# Side-chain changes in a minibinder against a DUF4314 protein

The surface covered by this minibinder consisted mostly of β-strands, bordered by loops and a short stretch of helix, and it mixed nonpolar side chains with charged ones. It belonged to the target, a DUF4314 domain-containing protein from Rubrobacteraceae.

Target sequence, possibly one domain of the protein: MGGEGADAGSHRIREGAPDIRGFLERGSFVSVAARIGNDVSGYVCDWDGNGLLLDVRDPGGDPAGYEFLPWSSVERISAG

Starting binder, 84 residues: MKVVEVTVAAAAVRRAVRERDRRSGRPDPRLGPAEAPLEAQLIPIFRGILGNVPPDVERAPIRIYVDDDVAAARVRRRIRELLA

Predicted structure:
């Protein structure tokens, strides 16, 4: 893996439900690189062994709905 | 993989969660292994949304990723049943 900065705030999801869930708190803002479709950003509503539930925000910061992403559909999660 | 996109009324979501809780006598536990079909997990998902939706929000767009068209049809049908 390259730069340490990417590891500090970014996590690649390689298999199902990875053990990074302890780093995600409800209310935290994250950016999600989805394996299919566009990347999404938003606040963490909840997550479990099946996936991630986001309160999605558009680029202007306005609410854009809710999105449930099974962990298999998530390539990478970044804080901020 | 496919995406199911629906816009749901917050009141209908609240009603669906309350109905499930009344029927079972307690909230379902949070999800276990990911082997359960996604349509069986819709009430936990709705409950998570309710914990974060402001009280004055009337409608919420929801996007749910599913494996294929068969799963999408099952999820869409289950949503219609729960929110009817």
């Amino acid at each position: 893996m390259g730069g340490e900065g990417a590891d500090a705030g970014s996590h690649r999801i390689r298999e199902g439900a990875p053990d990074i869930r302890g780093f995600l708190e409800r209310g935290s803002f994250v950016s999600v690189a989805a394996r299919i479709g566009n990347d999404v950003s938003g606040y963490v509503c909840d997550w479990d062994g099946n996936g991630l539930l986001l309160d999605v925000r558009d680029p202007g910061g306005d609410p854009a709905g809710y999105e449930f992403l099974p962990w298999s559909s998530v390539e990478r999660i970044s804080a901020g | 993989m496919k995406v199911v996109e629906v816009t749901v009324a917050a009141a209908a979501v609240r009603r669906a969660v309350r109905e499930r809780d009344r029927r079972s006598g307690r909230p379902d536990p949070r999800l276990g292994p990911a082997e359960a079909p996604l349509e069986a997990q819709l009430i936990p998902i709705f409950r998570g949304i309710l914990g974060n939706v402001p009280p004055d929000v009337e409608r919420a767009p929801i996007r749910i990723y599913v494996d294929d068209d068969v799963a999408a049809a099952r999820v869409r049908r289950r949503i219609r049943e729960l929110l009817a």

The binder's second helix lay across the target's Cys45, Leu53, Tyr66 and Phe68, while its second strand paired with the target's backbone at Tyr66 and Phe68. All structures and binding effects here, however plausible, were computed rather than measured. Each step made one mutation in the parent, meaning the best design up to that point.

Step 1. A60L lengthened Ala60, a residue in the binder's second strand that rested against the target's Tyr66. Predicted binding improved relative to the parent, and the mutation was carried forward. Leu60 only grazed Tyr66, so the contacts did not explain the gain. A larger nonpolar side chain may have helped to steady the binder's own strand.

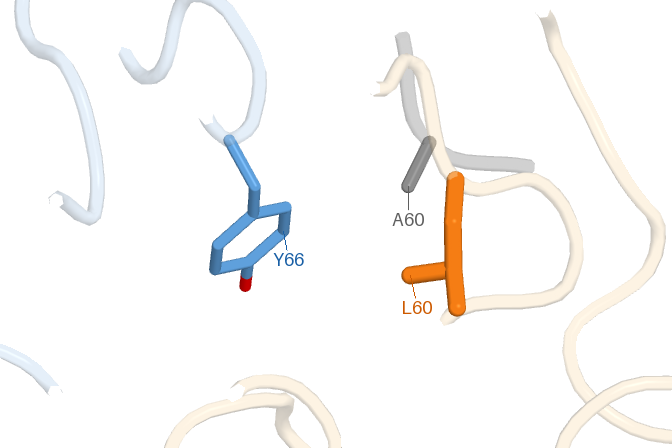
A60L beside the target's Tyr66, with the old side chain in gray, the new one in orange and the target in blue. Here and below, any dashes link polar atoms that lie close in one sampled model; the text goes by what most predictions agree on, which may be fewer bonds.

Step 2. I62Y placed a tyrosine in the same strand, where the binder's Ile62 had made only slight contact with the target's Tyr66. With I62Y, the binder was predicted to grip the target far worse, and Ile62 stayed. No reliable bound arrangement emerged. One possibility was that a bulky ring fitted poorly in place of isoleucine, whose β-branched shape suits strands.

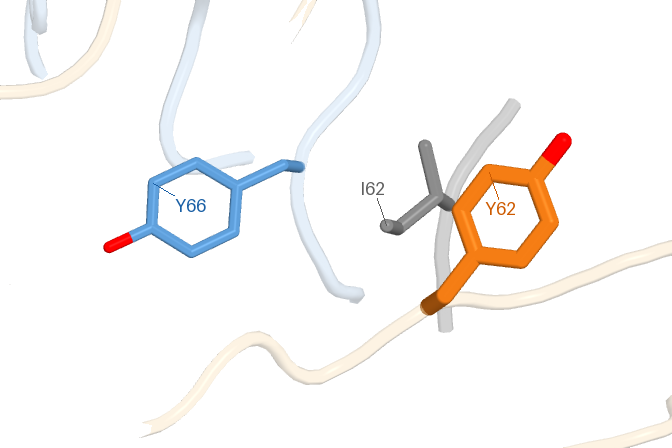
I62Y shown with the target's Tyr66.

Step 3. I49S put a small polar residue in the binder's second helix, where Ile49 had pressed against the target's Leu53 and Tyr66. Modelled binding after I49S was much weaker, so the parent was retained. The variant could not be placed on the target with confidence. Serine probably offered too little nonpolar surface to fill the space that isoleucine had occupied.

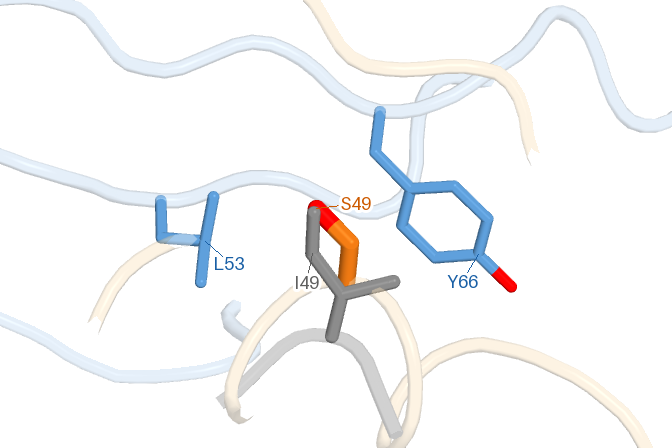
I49S laid onto the parent's pose, with the target's Leu53 and Tyr66.

Step 4. I49R exchanged the same isoleucine, in contact with the target's Leu53 and Tyr66, for a long, positively charged residue. Set against the parent, the variant was far inferior in predicted binding and was dropped. Its position on the target was uncertain. Arginine likely fitted this site badly, since it needs more room and its charge is costly to remove from water.

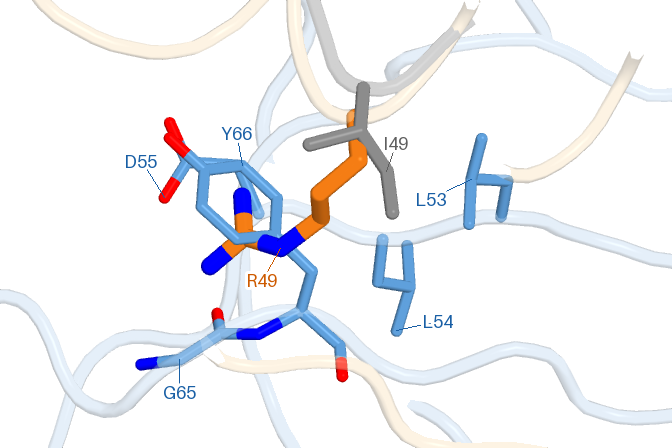
I49R laid onto the parent's pose, with the target's Leu53, Leu54, Asp55, Gly65 and Tyr66.

Step 5. I49F offered the target's Leu53 and Tyr66 an aromatic ring in place of the binder's Ile49. The prediction was for greatly weakened binding relative to the parent, which kept its isoleucine. There was no dependable pose from which to read contacts. Taken with serine and arginine, phenylalanine suggested that this site required a particular size and shape as well as nonpolar character.

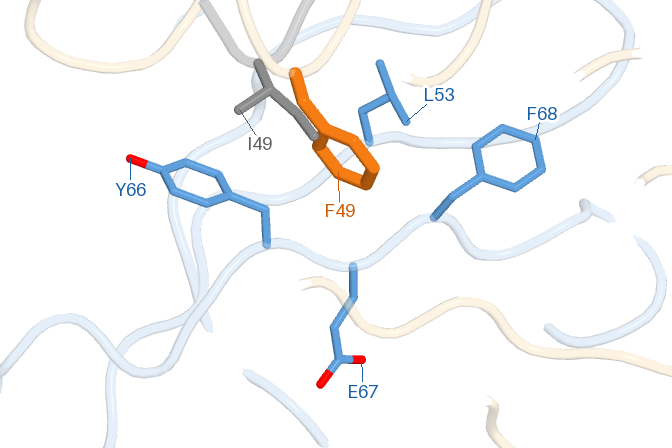
I49F shown with the target's Leu53, Tyr66, Glu67 and Phe68.

Step 6. P61M replaced the binder's Pro61, a second-strand residue that sat against the target's Gly65 and shared a backbone hydrogen bond with its Tyr66. With P61M, the binder was expected to hold the target far less well, and proline was kept. The bound arrangement was left in doubt. Proline's ring restricts the backbone, so flexible methionine may have removed a constraint that helped the two strands line up.

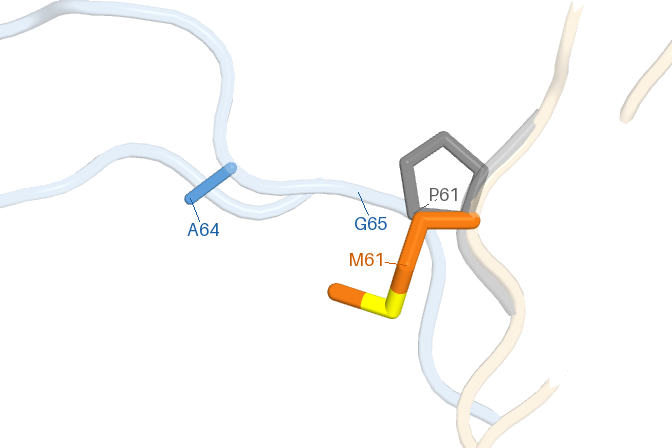
P61M laid onto the parent's pose, with the target's Ala64 and Gly65.

Step 7. I45G removed the side chain of the binder's Ile45, which had reached from the second helix to the target's Leu53 and Phe68. Computed binding after I45G was much weaker, and the parent stood. No trustworthy complex was obtained. Glycine could have both left a gap in the nonpolar packing and destabilized the helix, and this step could not separate those effects.

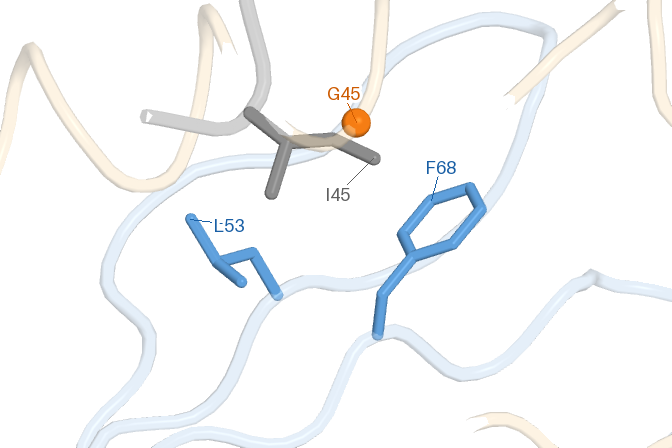
I45G shown with the target's Leu53 and Phe68.

Step 8. N52I put a nonpolar residue at the end of the binder's second helix, where Asn52 had touched the target's Cys45. Compared with the parent, the variant's predicted binding was inferior, so Asn52 remained. Ile52 contacted the target's Cys45, Asp55 and Tyr66, but the binder lost a salt bridge from Arg30 to target Asp46 and a hydrogen bond from the Gly32 backbone to target Asp48. Those losses, or the cost of covering charged Asp55 with a nonpolar group, may have outweighed the added packing.

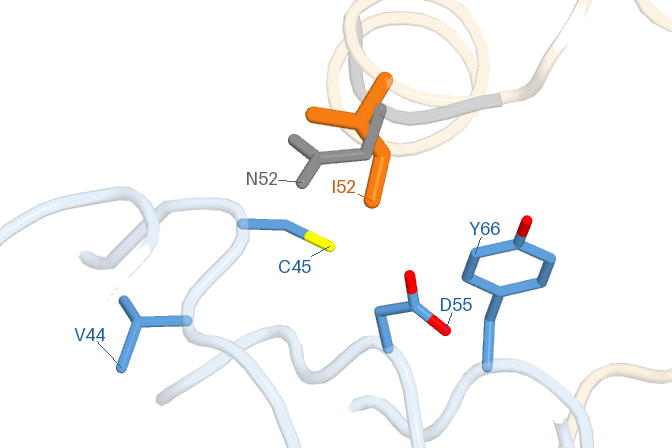
N52I shown with the target's Val44, Cys45, Asp55 and Tyr66.

Step 9. I62F substituted phenylalanine for the binder's Ile62, the strand residue that brushed the target's Tyr66. Binding was predicted to weaken relative to the parent, and the mutation was set aside. Phe62 lay against target Tyr66 and Phe68, and the binder's Tyr65 reached target Ser73, but its Gly32 backbone lost the hydrogen bond to target Asp48. Both aromatic replacements may have disturbed how the binder sat, with tyrosine's hydroxyl perhaps adding a further penalty.

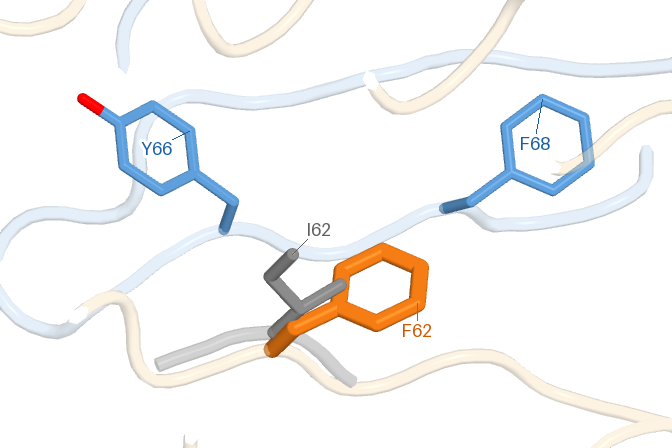
I62F shown with the target's Tyr66 and Phe68.

Step 10. V53A trimmed the binder's Val53, in the loop after the second helix, which in the parent scarcely reached the target's Tyr66. With V53A, the binder was predicted to grip better, and V53A/A60L became the parent. Ala53 settled against Tyr66 and hydrogen-bonded to it through its own backbone. The binder's Asn52 also gained a hydrogen bond to Tyr66 and packing against both that residue and target Asp55. Farther away, binder Arg30 and Leu31 lost their packing against target Arg26 and Asp46, respectively. The smaller side chain probably let the helix end and loop draw closer around Tyr66.

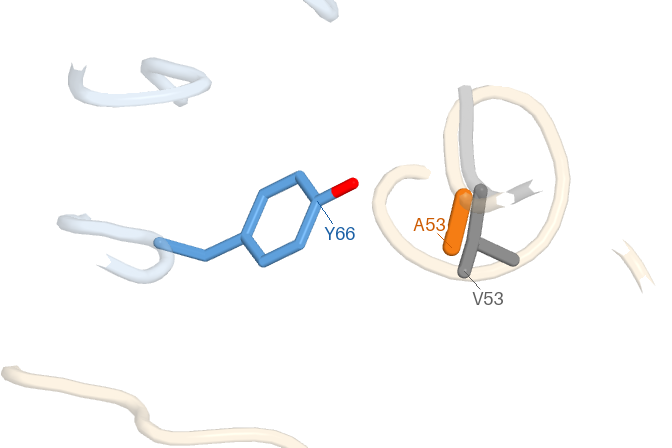
V53A shown with the target's Tyr66.

Step 11. A34S added a hydroxyl to the binder's Ala34, a loop residue resting on the target's Gly49. Predicted binding after A34S was about the same, so alanine stayed. Ser34 made only glancing contact with target Gly49 and Asn50. Its hydroxyl apparently found no useful hydrogen-bonding partner.

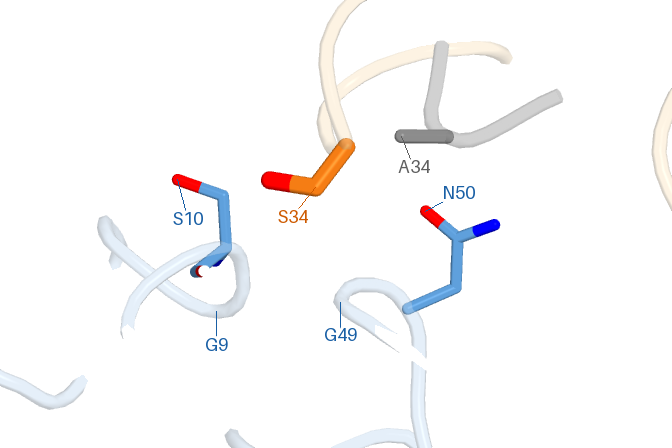
A34S shown with the target's Gly9, Ser10, Gly49 and Asn50.

Step 12. G32Q gave a side chain to the binder's loop residue Gly32, whose backbone in this parent hydrogen-bonded to the target's Asn50. Set against the parent, the variant was essentially indistinguishable in modelled binding and was not adopted. Gln32 made no lasting contact with the target. The lost bond was probably worth little, as is common where water can take a partner's place.

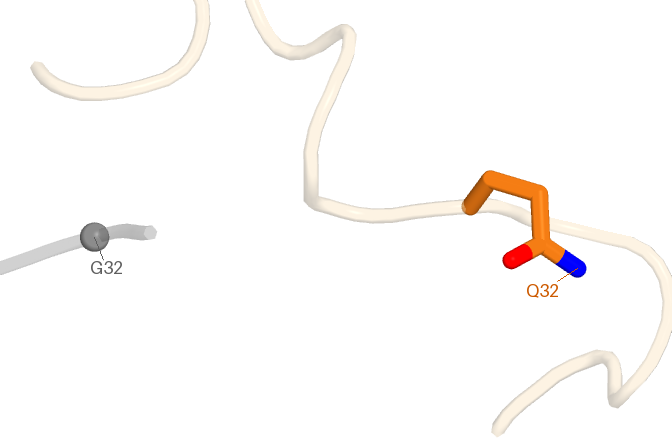
G32Q with the parent laid onto the new pose and no target residue near enough to draw.

Step 13. L60V shortened the binder's Leu60, which by now lay against the target's Tyr66. Predicted binding was roughly unchanged relative to the parent, and leucine was retained. Val60 kept the contact with Tyr66. Together with step 1, this suggested that a branched nonpolar residue served better here than alanine, while its exact length mattered little.

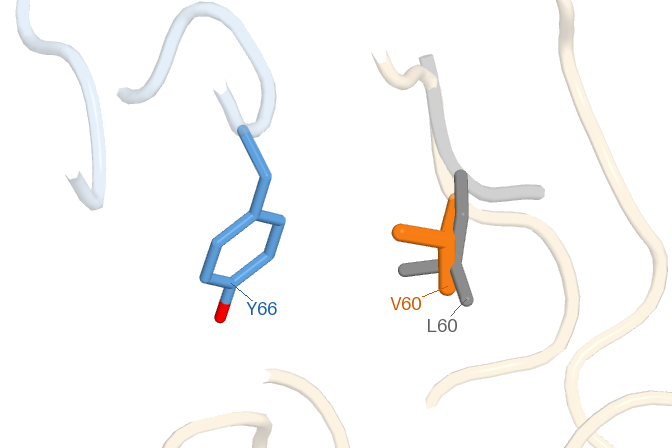
L60V shown with the target's Tyr66.

Step 14. P44R replaced Pro44, which sat in the binder's second helix without any persistent target contact. With P44R, the binder was expected to grip the target better, and the mutation joined the parent. Arg44 formed salt bridges with target Asp46 and Asp48, lay against the latter, and hydrogen-bonded to the backbone of target Trp47. It also came near the target's like-charged Arg26. Elsewhere, binder Gln41 gained a hydrogen bond to Asp48 and binder Ile45 regained contact with target Leu53, while binder Leu31 and Leu38 lost their packing against Asp48 and target Phe68, respectively. Pairing with the aspartates likely outweighed any repulsion, although removing a proline from the helix may also have helped.

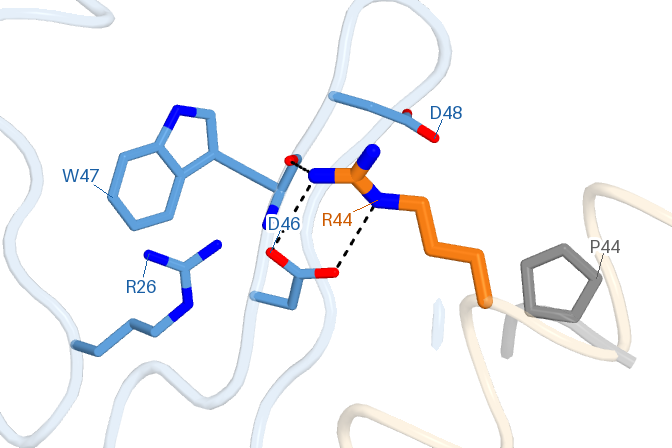
P44R shown with the target's Arg26, Asp46, Trp47 and Asp48.

Step 15. R63K swapped one positive residue for another in the binder's second strand. Arg63 had paired with the backbone of target Tyr66 and Phe68, hydrogen-bonded to the backbone of target Ala64, and lain against target Glu67 in a salt bridge. Computed binding after R63K was much the same, and arginine stayed. Lys63 preserved all of these except the Ala64 bond. Binder Tyr65 gained contact with target Ser73, while binder Gln41 lost its bond to target Asp48 and binder Ile45 its contact with target Leu53. Keeping the strand pairing and the charge appeared to be enough.

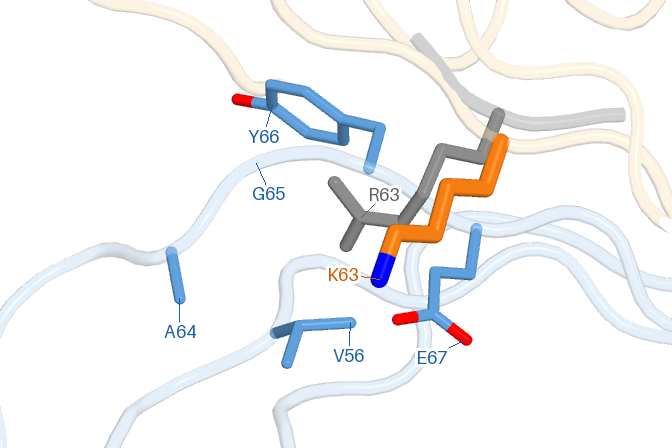
R63K shown with the target's Val56, Ala64, Gly65, Tyr66 and Glu67.

Step 16. Y65L replaced the binder's Tyr65, a strand residue that touched target Glu67, Leu69 and Pro70 and shared a backbone hydrogen bond with target Phe68. Beside the parent, the variant was practically indistinguishable in predicted binding, so tyrosine remained. Leu65 made the same contacts, suggesting that nonpolar bulk sufficed without the ring or its hydroxyl.

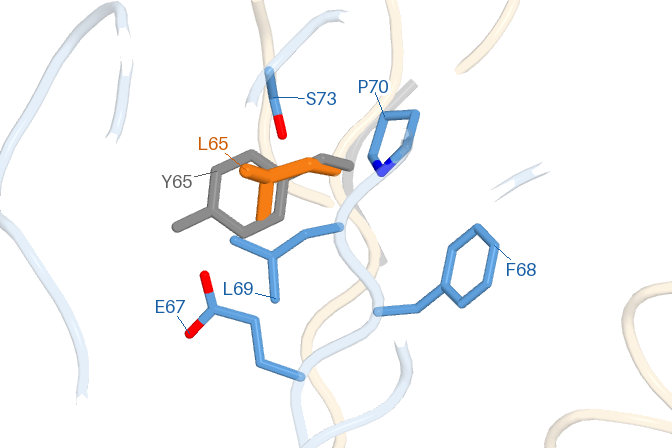
Y65L shown with the target's Glu67, Phe68, Leu69, Pro70 and Ser73.

The best design overall was P44R/V53A/A60L. It ranked far above the starting design in predicted binding, and its interface was modelled with confidence.

Final sequence: MKVVEVTVAAAAVRRAVRERDRRSGRPDPRLGPAEAPLEAQLIRIFRGILGNAPPDVERLPIRIYVDDDVAAARVRRRIRELLA

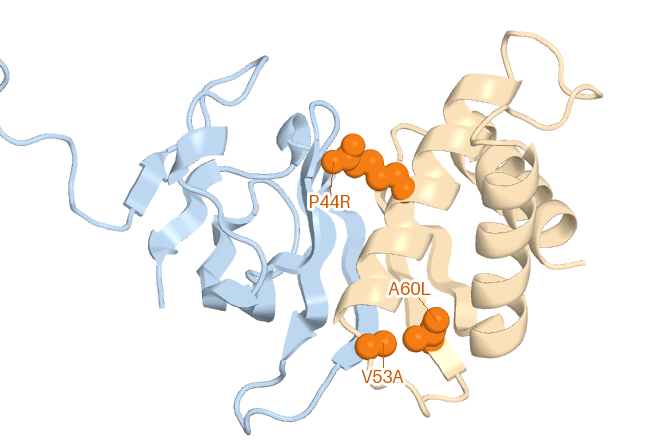
The whole final complex, with the target in pale blue, the binder in pale orange and the P44R/V53A/A60L side chains as orange spheres.

Against this target, the predictions favored a closely fitted nonpolar center, with binder Ile45 and Ile49 covering target Leu53, Tyr66 and Phe68. Alongside it, binder Pro61, Arg63 and Tyr65 paired with the target's backbone, and Ile64 rested on Phe68. Either arginine or lysine served at binder position 63, opposite target Glu67, as did tyrosine or leucine at 65 and leucine or valine at 60.

Around that center, the predictions favored arginine at binder position 44, facing target Asp46 and Asp48, polar asparagine at 52 and small alanine at 53. Neither Ala53 nor Leu60 was among the final design's main contacts, so their benefit may have been indirect. The loop mutations at 32 and 34 made little difference. The changes predicted to be worth avoiding were glycine at 45, a small polar, charged or aromatic residue at 49, isoleucine at 52, methionine at 61 and aromatic rings at 62.